The target is a DUF4406 domain-containing protein.

Target sequence: MSYETNDEITMDAYIEEKLNTKLPKLFFISQPMAGKTDVEIAAERTMIKERIKREINPAATFIDSVLDKNKVEKEIKDKNVKSESLYYLAESLKLLSTADMAVFAHDWLVARGCRIEETAARQYGIDVHYI

Starting nanobody, numbered sequentially like the target: QVQLQESGGGLVQPGGSLRLSCAASGFKGSIDVAGWFRQAPGKEREFVAASTWDGSATNYADSVKGRFTISTDNAKNTVYLQMNSLNSGDTAVYYCAADAEGGPSSDPHDMFLYWGQGTQVTVSS

Predicted structure:
């Protein structure tokens, strides 16, 4: 006599769901951009996303870090912002605060903003991963 | 005025080693990070290695990981690149670069502000 019970199937599904809810789901990607074309930046970001899905979580989702340049440029001018890079960094830090994990490109040390994002993630309890 | 001066380049056989040096002078504040880039003829400049000035973190390009080591000597205000197991793909002009506290930037992901003039490394039999 053999039978499959809902309790066994439910327990297996429950365990898999618990394990999946433990994995980081929303990722912030920190990568240097200066000296790279938009095409190169997008290609590197795609490669990083593929690595995250392969190595960390196949169901990974990613924070859209592409800012509306026209809106941000207008805000910078309207508010008499003295440091544009600091203003952009502030926007990036707001996005970082929502992430389960921050992932840093292999050359993250070359960009000041990446170094600050890395320190912020570590100091404020966002898990970090280095490619 | 800020200056970065590379030295130590030269001709070396495959499998050989070289150590590049980059002496930094004229910085008013602390250097945050220093790094090495290279450019082969007809190719774009590519990242090689970077280190925080206190040595607490380092980055390497995949193509050099395990073969190259970046280090700093704070007393001499110098950053080094030890290059081992060299092959023909390492032939390039190597540039030192650095960043310091408080420099201007239009984007939080901007690259280093200061660059050296380069030193040639040639790997040939």
């Amino acid at each position: 006599m053999s039978y499959e019970t809902n309790d066994e199937i439910t327990m297996d599904a429950y365990i898999e769901e618990k394990l999946n809810t433990k994995l980081p789901k929303l990722f912030f990607i920190s990568q240097p951009m200066a000296g790279k074309t938009d095409v190169e930046i997008a290609a590197e970001r795609t490669m990083i996303k593929e690595r995250i899905k392969r190595e960390i979580n196949p169901a990974a989702t990613f924070i859209d870090s592409v800012l509306d340049k026209n809106k941000v440029e207008k805000e910078i001018k309207d508010k008499n912002v003295k440091s544009e890079s600091l203003y952009y960094l502030a926007e990036s830090l707001k996005l970082l605060s929502t992430a389960d994990m921050a992932v840093f490109a292999h050359d993250w040390l070359v960009a000041r903003g990446c170094r600050i994002e890395e320190t912020a993630a570590r100091q404020y309890g966002i898990d970090v991963h280095y490619i | 005025q800020v200056q970065l001066q590379e030295s130590g380049g030269g001709l070396v056989q495959p499998g050989g080693s070289l150590r590049l040096s980059c002496a930094a002078s004229g910085f008013k504040g602390s250097i945050d990070v220093a790094g090495w880039f290279r450019q082969a003829p007809g190719k774009e400049r590519e990242f090689v290695a970077a280190s925080t000035w206190d040595g607490s973190a380092t980055n390497y390009a995949d193509s050099v990981k395990g073969r190259f080591t970046i280090s700093t000597d704070n007393a001499k205000n110098t950053v080094y690149l030890q290059m081992n197991s060299l092959n023909s793909g390492d032939t390039a002009v190597y540039y030192c670069a650095a960043d310091a506290e408080g420099g201007p930037s239009s984007d939080p992901h901007d690259m280093f502000l200061y660059w050296g003039q380069g030193t040639q490394v040639t790997v040939s039999s």

The structures and binding effects below, however plausible, are computed rather than measured.

## Position 108

Problem: What's the verdict on P to Y at binder position 108?

Solution: Favourable: predicted binding improves. In CDR3, proline rests against target S85 and forms a backbone hydrogen bond with G113. Tyrosine keeps both and also reaches Y88, L89 and S92, so its ring probably covers helical surface that proline leaves bare. Binder H109 also gains a hydrogen bond to the target's Q31 backbone. This variant becomes the parent sequence.

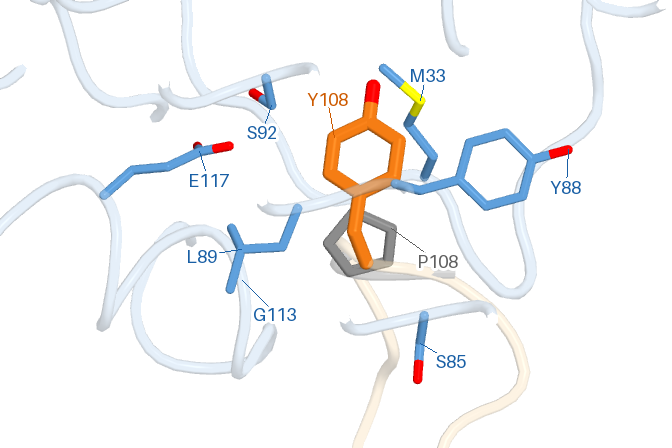
P to Y at position 108, with the old side chain gray, the new one orange and target residues, including S85, Y88, L89 and S92, blue. Only one of the repeated predictions is pictured each time, with dashes for its possible hydrogen bonds; the text goes by what most predictions agree on, which may be fewer bonds.

## Position 103

Problem: Where does G to S at binder position 103 stand relative to the parent sequence?

Solution: About level in predicted binding. This CDR3 residue hydrogen-bonds to target R112 through its backbone, which serine does just as glycine does. The parent sequence stays.

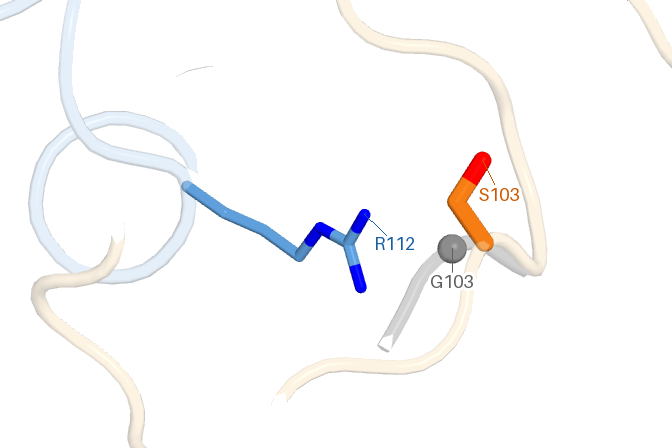
G to S at position 103, beside target R112.

## Positions 59 and 107

Problem: Would N to E at binder position 59, with D to N at 107, bind better or worse?

Solution: Far worse, by prediction, with no reliable pose. In the parent sequence, CDR2's N59 lies against target H106, D107 and L109 and hydrogen-bonds to the backbone of W108 and L109. Glutamate lacks that amide donor and would bring negative charge near target D107. The binder's own D107 only grazes target S85, so position 59 is the likelier cause. Neither mutation is kept.

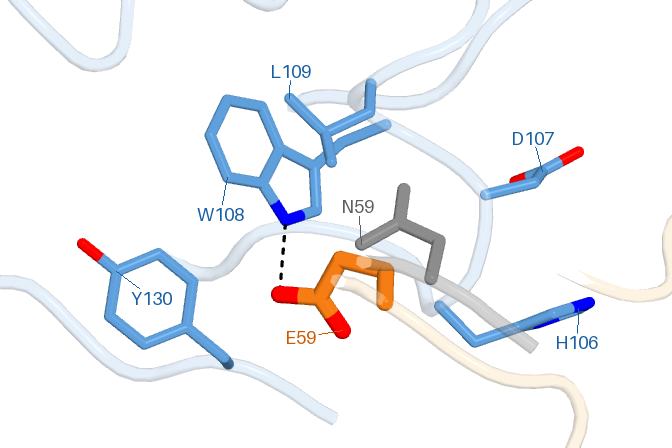
N to E at position 59, with target H106, D107, W108 and L109.

## Positions 57, 105 and 111

Problem: Do A to V at binder position 57, S to V at 105 and M to G at 111 improve or spoil binding?

Solution: Together they improve predicted binding. In CDR2, V57 extends alanine's contact with target L109 to W108. In CDR3, position 105 trades hydrogen bonds with target S85 for packing against R112, while G111 gives up most of methionine's contact with target A34. Binder H109 gains a backbone hydrogen bond with target M33. Extra nonpolar packing may help, but no single mutation can take the credit. All three enter the parent sequence.

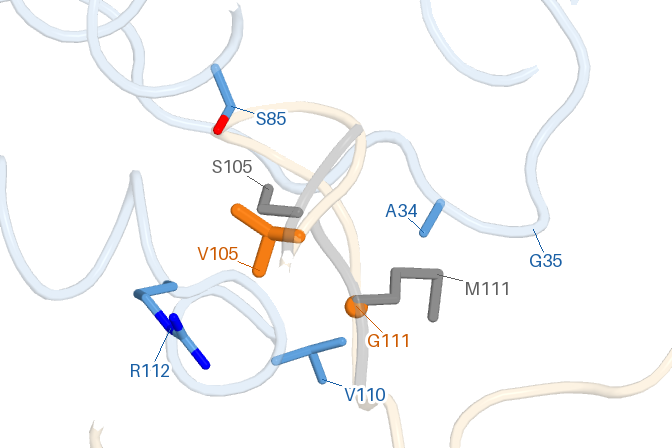
M to G at position 111 and S to V at 105, with target A34, S85, V110 and R112.

## Positions 108 and 110

Problem: Characterise the effect of Y to R at binder position 108, with D to K at 110.

Solution: Very unfavourable: predicted binding suffers badly. R108 makes no lasting contact, forfeiting tyrosine's hold on the target helix and G113. Lysine at 110, like aspartate, only brushes the target, and binder H109 loses its packing on target G113 and hydrogen bond to E117. Losing the ring probably matters, as may adding positive charge near target R112. The parent sequence stands.

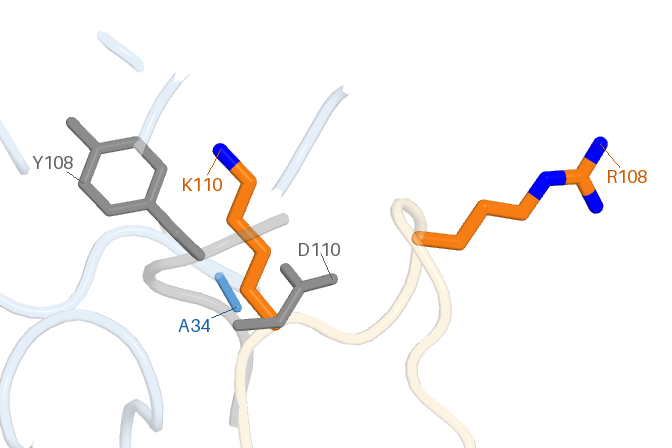
Y to R at position 108 and D to K at 110, near target A34, with the old binder laid onto the new pose.

## Positions 28, 32 and 109

Problem: Say whether K to T at binder position 28, D to E at 32 and H to R at 109 raise binding.

Solution: They don't; predicted binding is about flat. In CDR1, position 28 has no stable contact either way, while the longer E32 reaches target R115 for a salt bridge. In CDR3, R109 keeps histidine's contacts with target M33 and C114, forms a salt bridge with E117 and hydrogen-bonds to S92, but loses Q31 and G113. Gains and losses may cancel. None is carried forward.

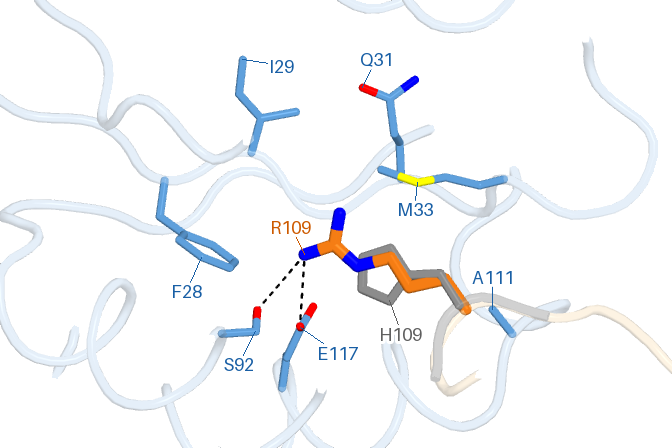
H to R at position 109, with target Q31, M33, S92 and E117.

## Positions 59 and 103

Problem: What's the verdict on N to W at binder position 59, with G to S at 103?

Solution: Much weaker predicted binding, and no dependable pose. Serine at 103 is neutral alone in an earlier parent sequence, which points to position 59. Tryptophan is probably too bulky for the spot where asparagine bonds to the backbone of target W108 and L109. Both mutations are dropped.

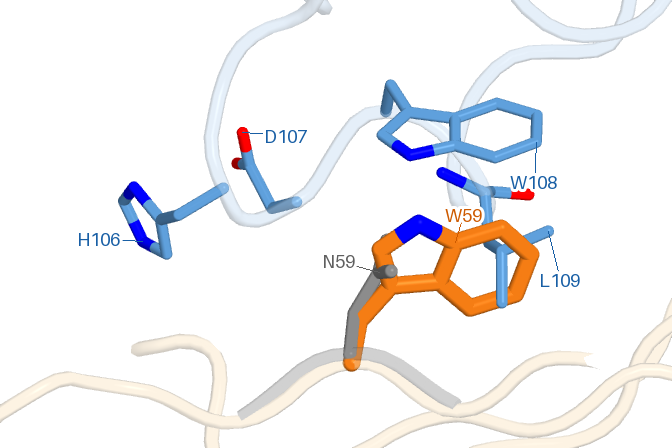
N to W at position 59, laid onto the earlier pose beside target H106, D107, W108 and L109.

## Positions 32, 59 and 110

Problem: Where do D to N at binder position 32, N to Q at 59 and D to G at 110 leave the variant?

Solution: Behind the parent sequence in predicted binding. Position 32 still only skims target R115. Q59 keeps the hydrogen bond to target L109's backbone but loses the one to W108 and the contact with H106, and binder V57 slips off W108. New contacts, from binder G110 to target R112's backbone and binder T52 to target L109, apparently don't compensate. Glutamine may be too long, though it isn't tested alone. The parent sequence stays.

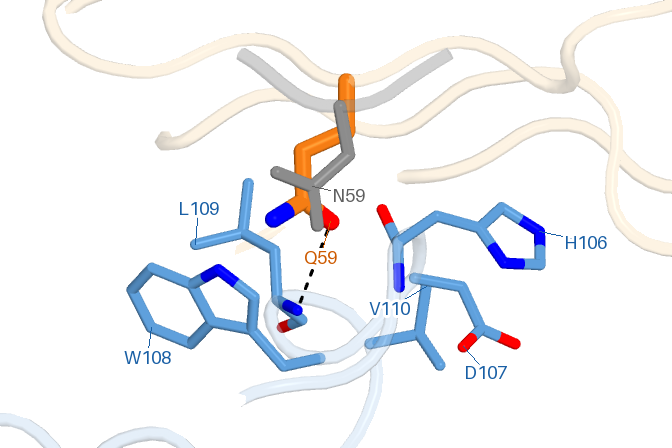
N to Q at position 59, with target H106 through V110.

## Position 112

Problem: Would F to W at binder position 112 bind better or worse?

Solution: Far worse, by prediction. Both CDR3 rings sit against target V110, and tryptophan even adds a hydrogen bond to its backbone. But binder Y108 loses target S92, and binder H109 loses its bond to Q31, suggesting that the larger ring nudges the loop out of place. The mutation is discarded.

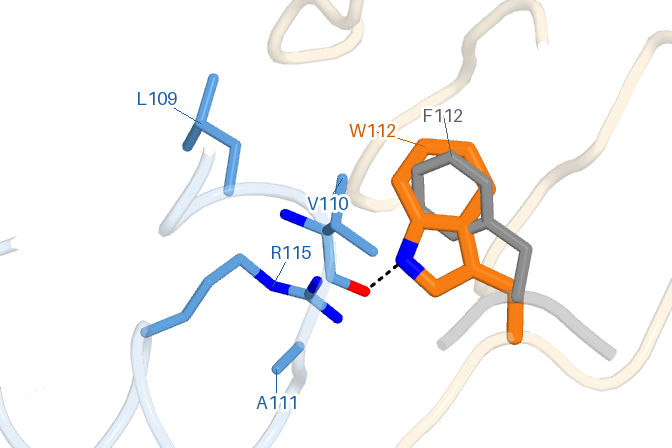
F to W at position 112, with target L109, V110, A111 and R115.

## Position 110

Problem: Does D to F at binder position 110 improve or spoil binding?

Solution: It is predicted to weaken it. Either residue makes only glancing contact with target A34 and V110 through R112. However, binder H109 again lets go of target G113 and E117, as in the variant with lysine here, and framework E44 comes near the like-charged target E40. Aspartate may help shape CDR3, and it stays.

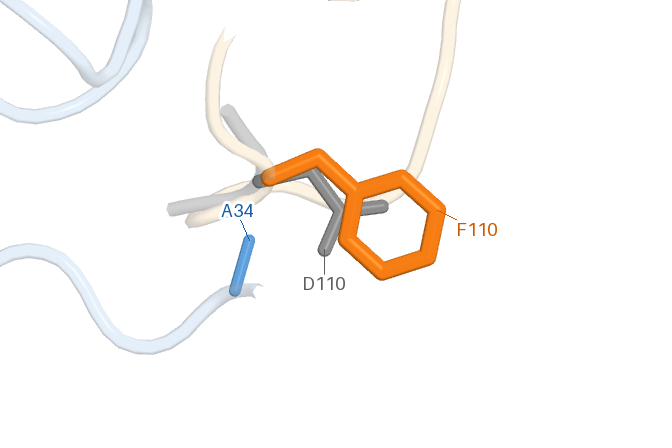
D to F at position 110, near target A34.

## Positions 112 and 113

Problem: Characterise the effect of F to L at binder position 112, with L to Y at 113.

Solution: Favourable: modelled binding improves. L112 keeps phenylalanine's packing on target V110, while position 113 goes from grazing target R112 to no persistent contact. The contacts don't explain the gain, although a smaller residue at 112 may fit more easily. Both mutations join the parent sequence.

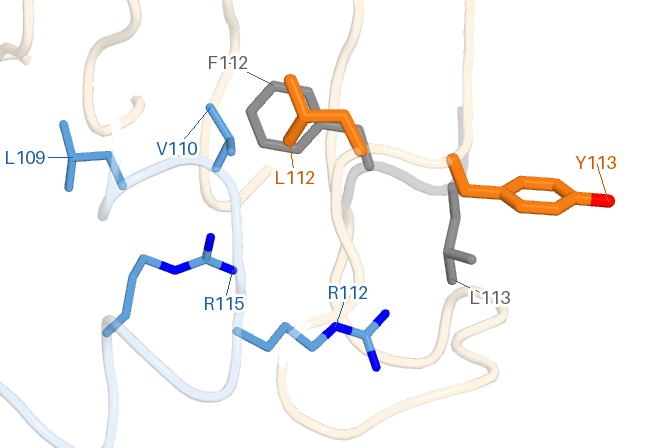
F to L at position 112 and L to Y at 113, with target L109, V110, R112 and R115.

## Positions 58, 102 and 112

Problem: Say whether T to V at binder position 58, G to E at 102 and L to Y at 112 raise binding.

Solution: They don't; predicted binding falls sharply and no convincing pose emerges. In the parent sequence, T58 and G102 lightly touch target L109 and R112, respectively. Tyrosine may crowd target V110, as tryptophan seems to, or losing glycine may strain CDR3. The causes can't be separated, and none of the mutations is kept.

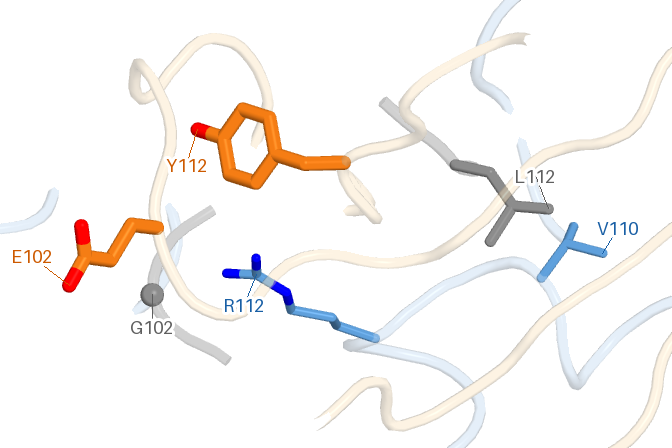
L to Y at position 112 and G to E at 102, laid onto the earlier pose beside target V110 and R112.

## Position 50

Problem: What's the verdict on A to L at binder position 50?

Solution: Neutral, with predicted binding about unchanged. In CDR2, leucine adds target V110 to alanine's contact with L109, and CDR3 picks up contacts with target R115, A34 and S85. Meanwhile binder Y108 loses S85, L89 and S92, so the extra bulk seems merely to redistribute the packing. Alanine stays.

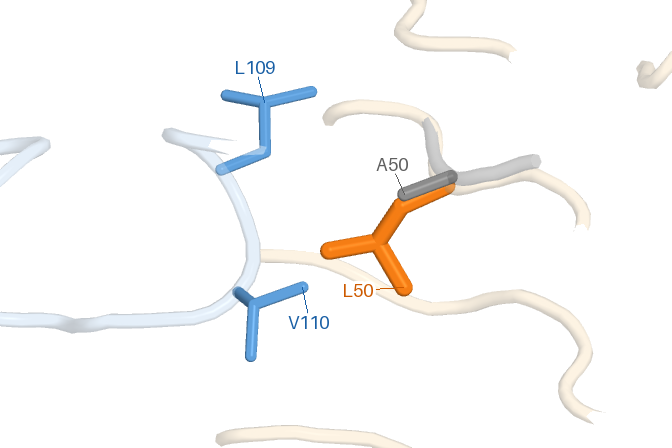
A to L at position 50, with target L109 and V110.

## Position 99

Problem: Where does D to I at binder position 99 stand relative to the parent sequence?

Solution: Far behind in predicted binding. This CDR3 aspartate forms salt bridges with target R112 and R115. Isoleucine hardly reaches either and cannot balance their charge, which probably explains the drop. Aspartate is retained.

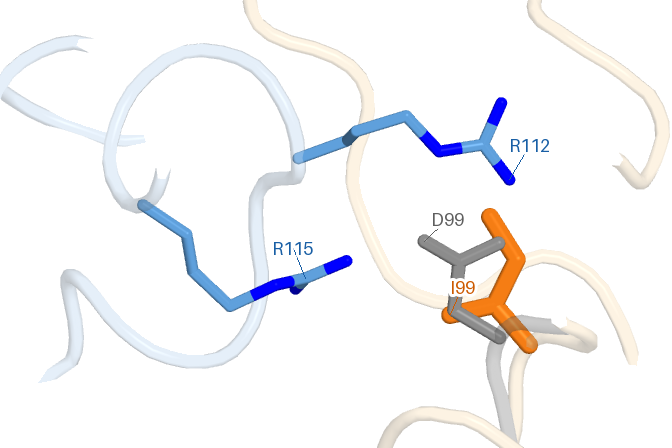
D to I at position 99, with target R112 and R115.

## Positions 99 and 109

Problem: Would D to F at binder position 99, with H to I at 109, bind better or worse?

Solution: Far worse, by prediction, with no trustworthy pose. Phenylalanine cannot replace the salt bridges to target R112 and R115, and isoleucine's side chain cannot make histidine's hydrogen bonds to target Q31 and E117. Losing D99 may be enough alone, so the cost at 109 is unclear. The parent sequence stands.

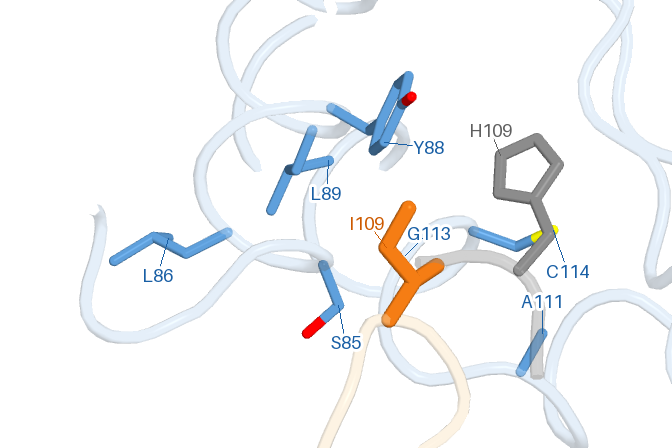
H to I at position 109, laid onto the earlier pose near target A111, G113 and C114.

## Positions 33 and 108

Problem: Do V to G at binder position 33 and Y to N at 108 improve or spoil binding?

Solution: They badly spoil predicted binding, and the pose shifts. In CDR1, glycine gives up most of valine's packing on target L109 and R115. N108 touches target L67 and S92 but loses S85, Y88, L89 and G113. Framework R45 gains a salt bridge with target E40, while F47 comes off target V110. Shrinking both side chains probably unseats the binder. Neither mutation is kept.

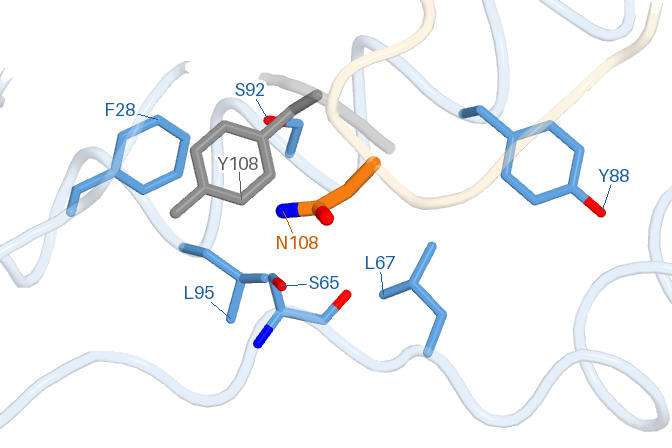
Y to N at position 108, with target L67, Y88 and S92 and the old binder laid onto the new pose.

## What the target wants

The best design carries V57, V105, Y108, G111, L112 and Y113. It is predicted to bind far better than the starting nanobody, with a confidently modelled interface.

Final sequence: QVQLQESGGGLVQPGGSLRLSCAASGFKGSIDVAGWFRQAPGKEREFVAASTWDGSVTNYADSVKGRFTISTDNAKNTVYLQMNSLNSGDTAVYYCAADAEGGPVSDYHDGLYYWGQGTQVTVSS

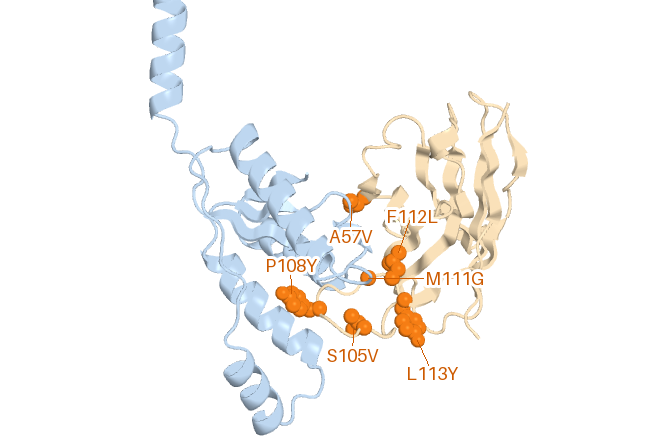
The final complex, with the target pale blue, the binder pale orange and the changed side chains as orange spheres.

The predictions favor a binder that grips the target from H106 to R115. Binder D99 supplies negative charge for target R112 and R115, and N59 offers a short amide to the backbone of target W108 and L109. Binder V33, F37, F47, A50, V57 and L112 form a nonpolar surface around target L109 and V110.

In CDR3, they favor tyrosine at 108 against the target helix from S85 to S92, and a hydrogen-bonding residue at 109 facing target E117: histidine, or possibly arginine. Aspartate at 110 is worth keeping despite its slight contact.

They argue against nonpolar residues at 99 and tryptophan at 112 and, less certainly because other mutations come along, against longer side chains at 59 or losing the ring at 108. An added contact brings little predicted benefit when it comes at the expense of Y108 or H109.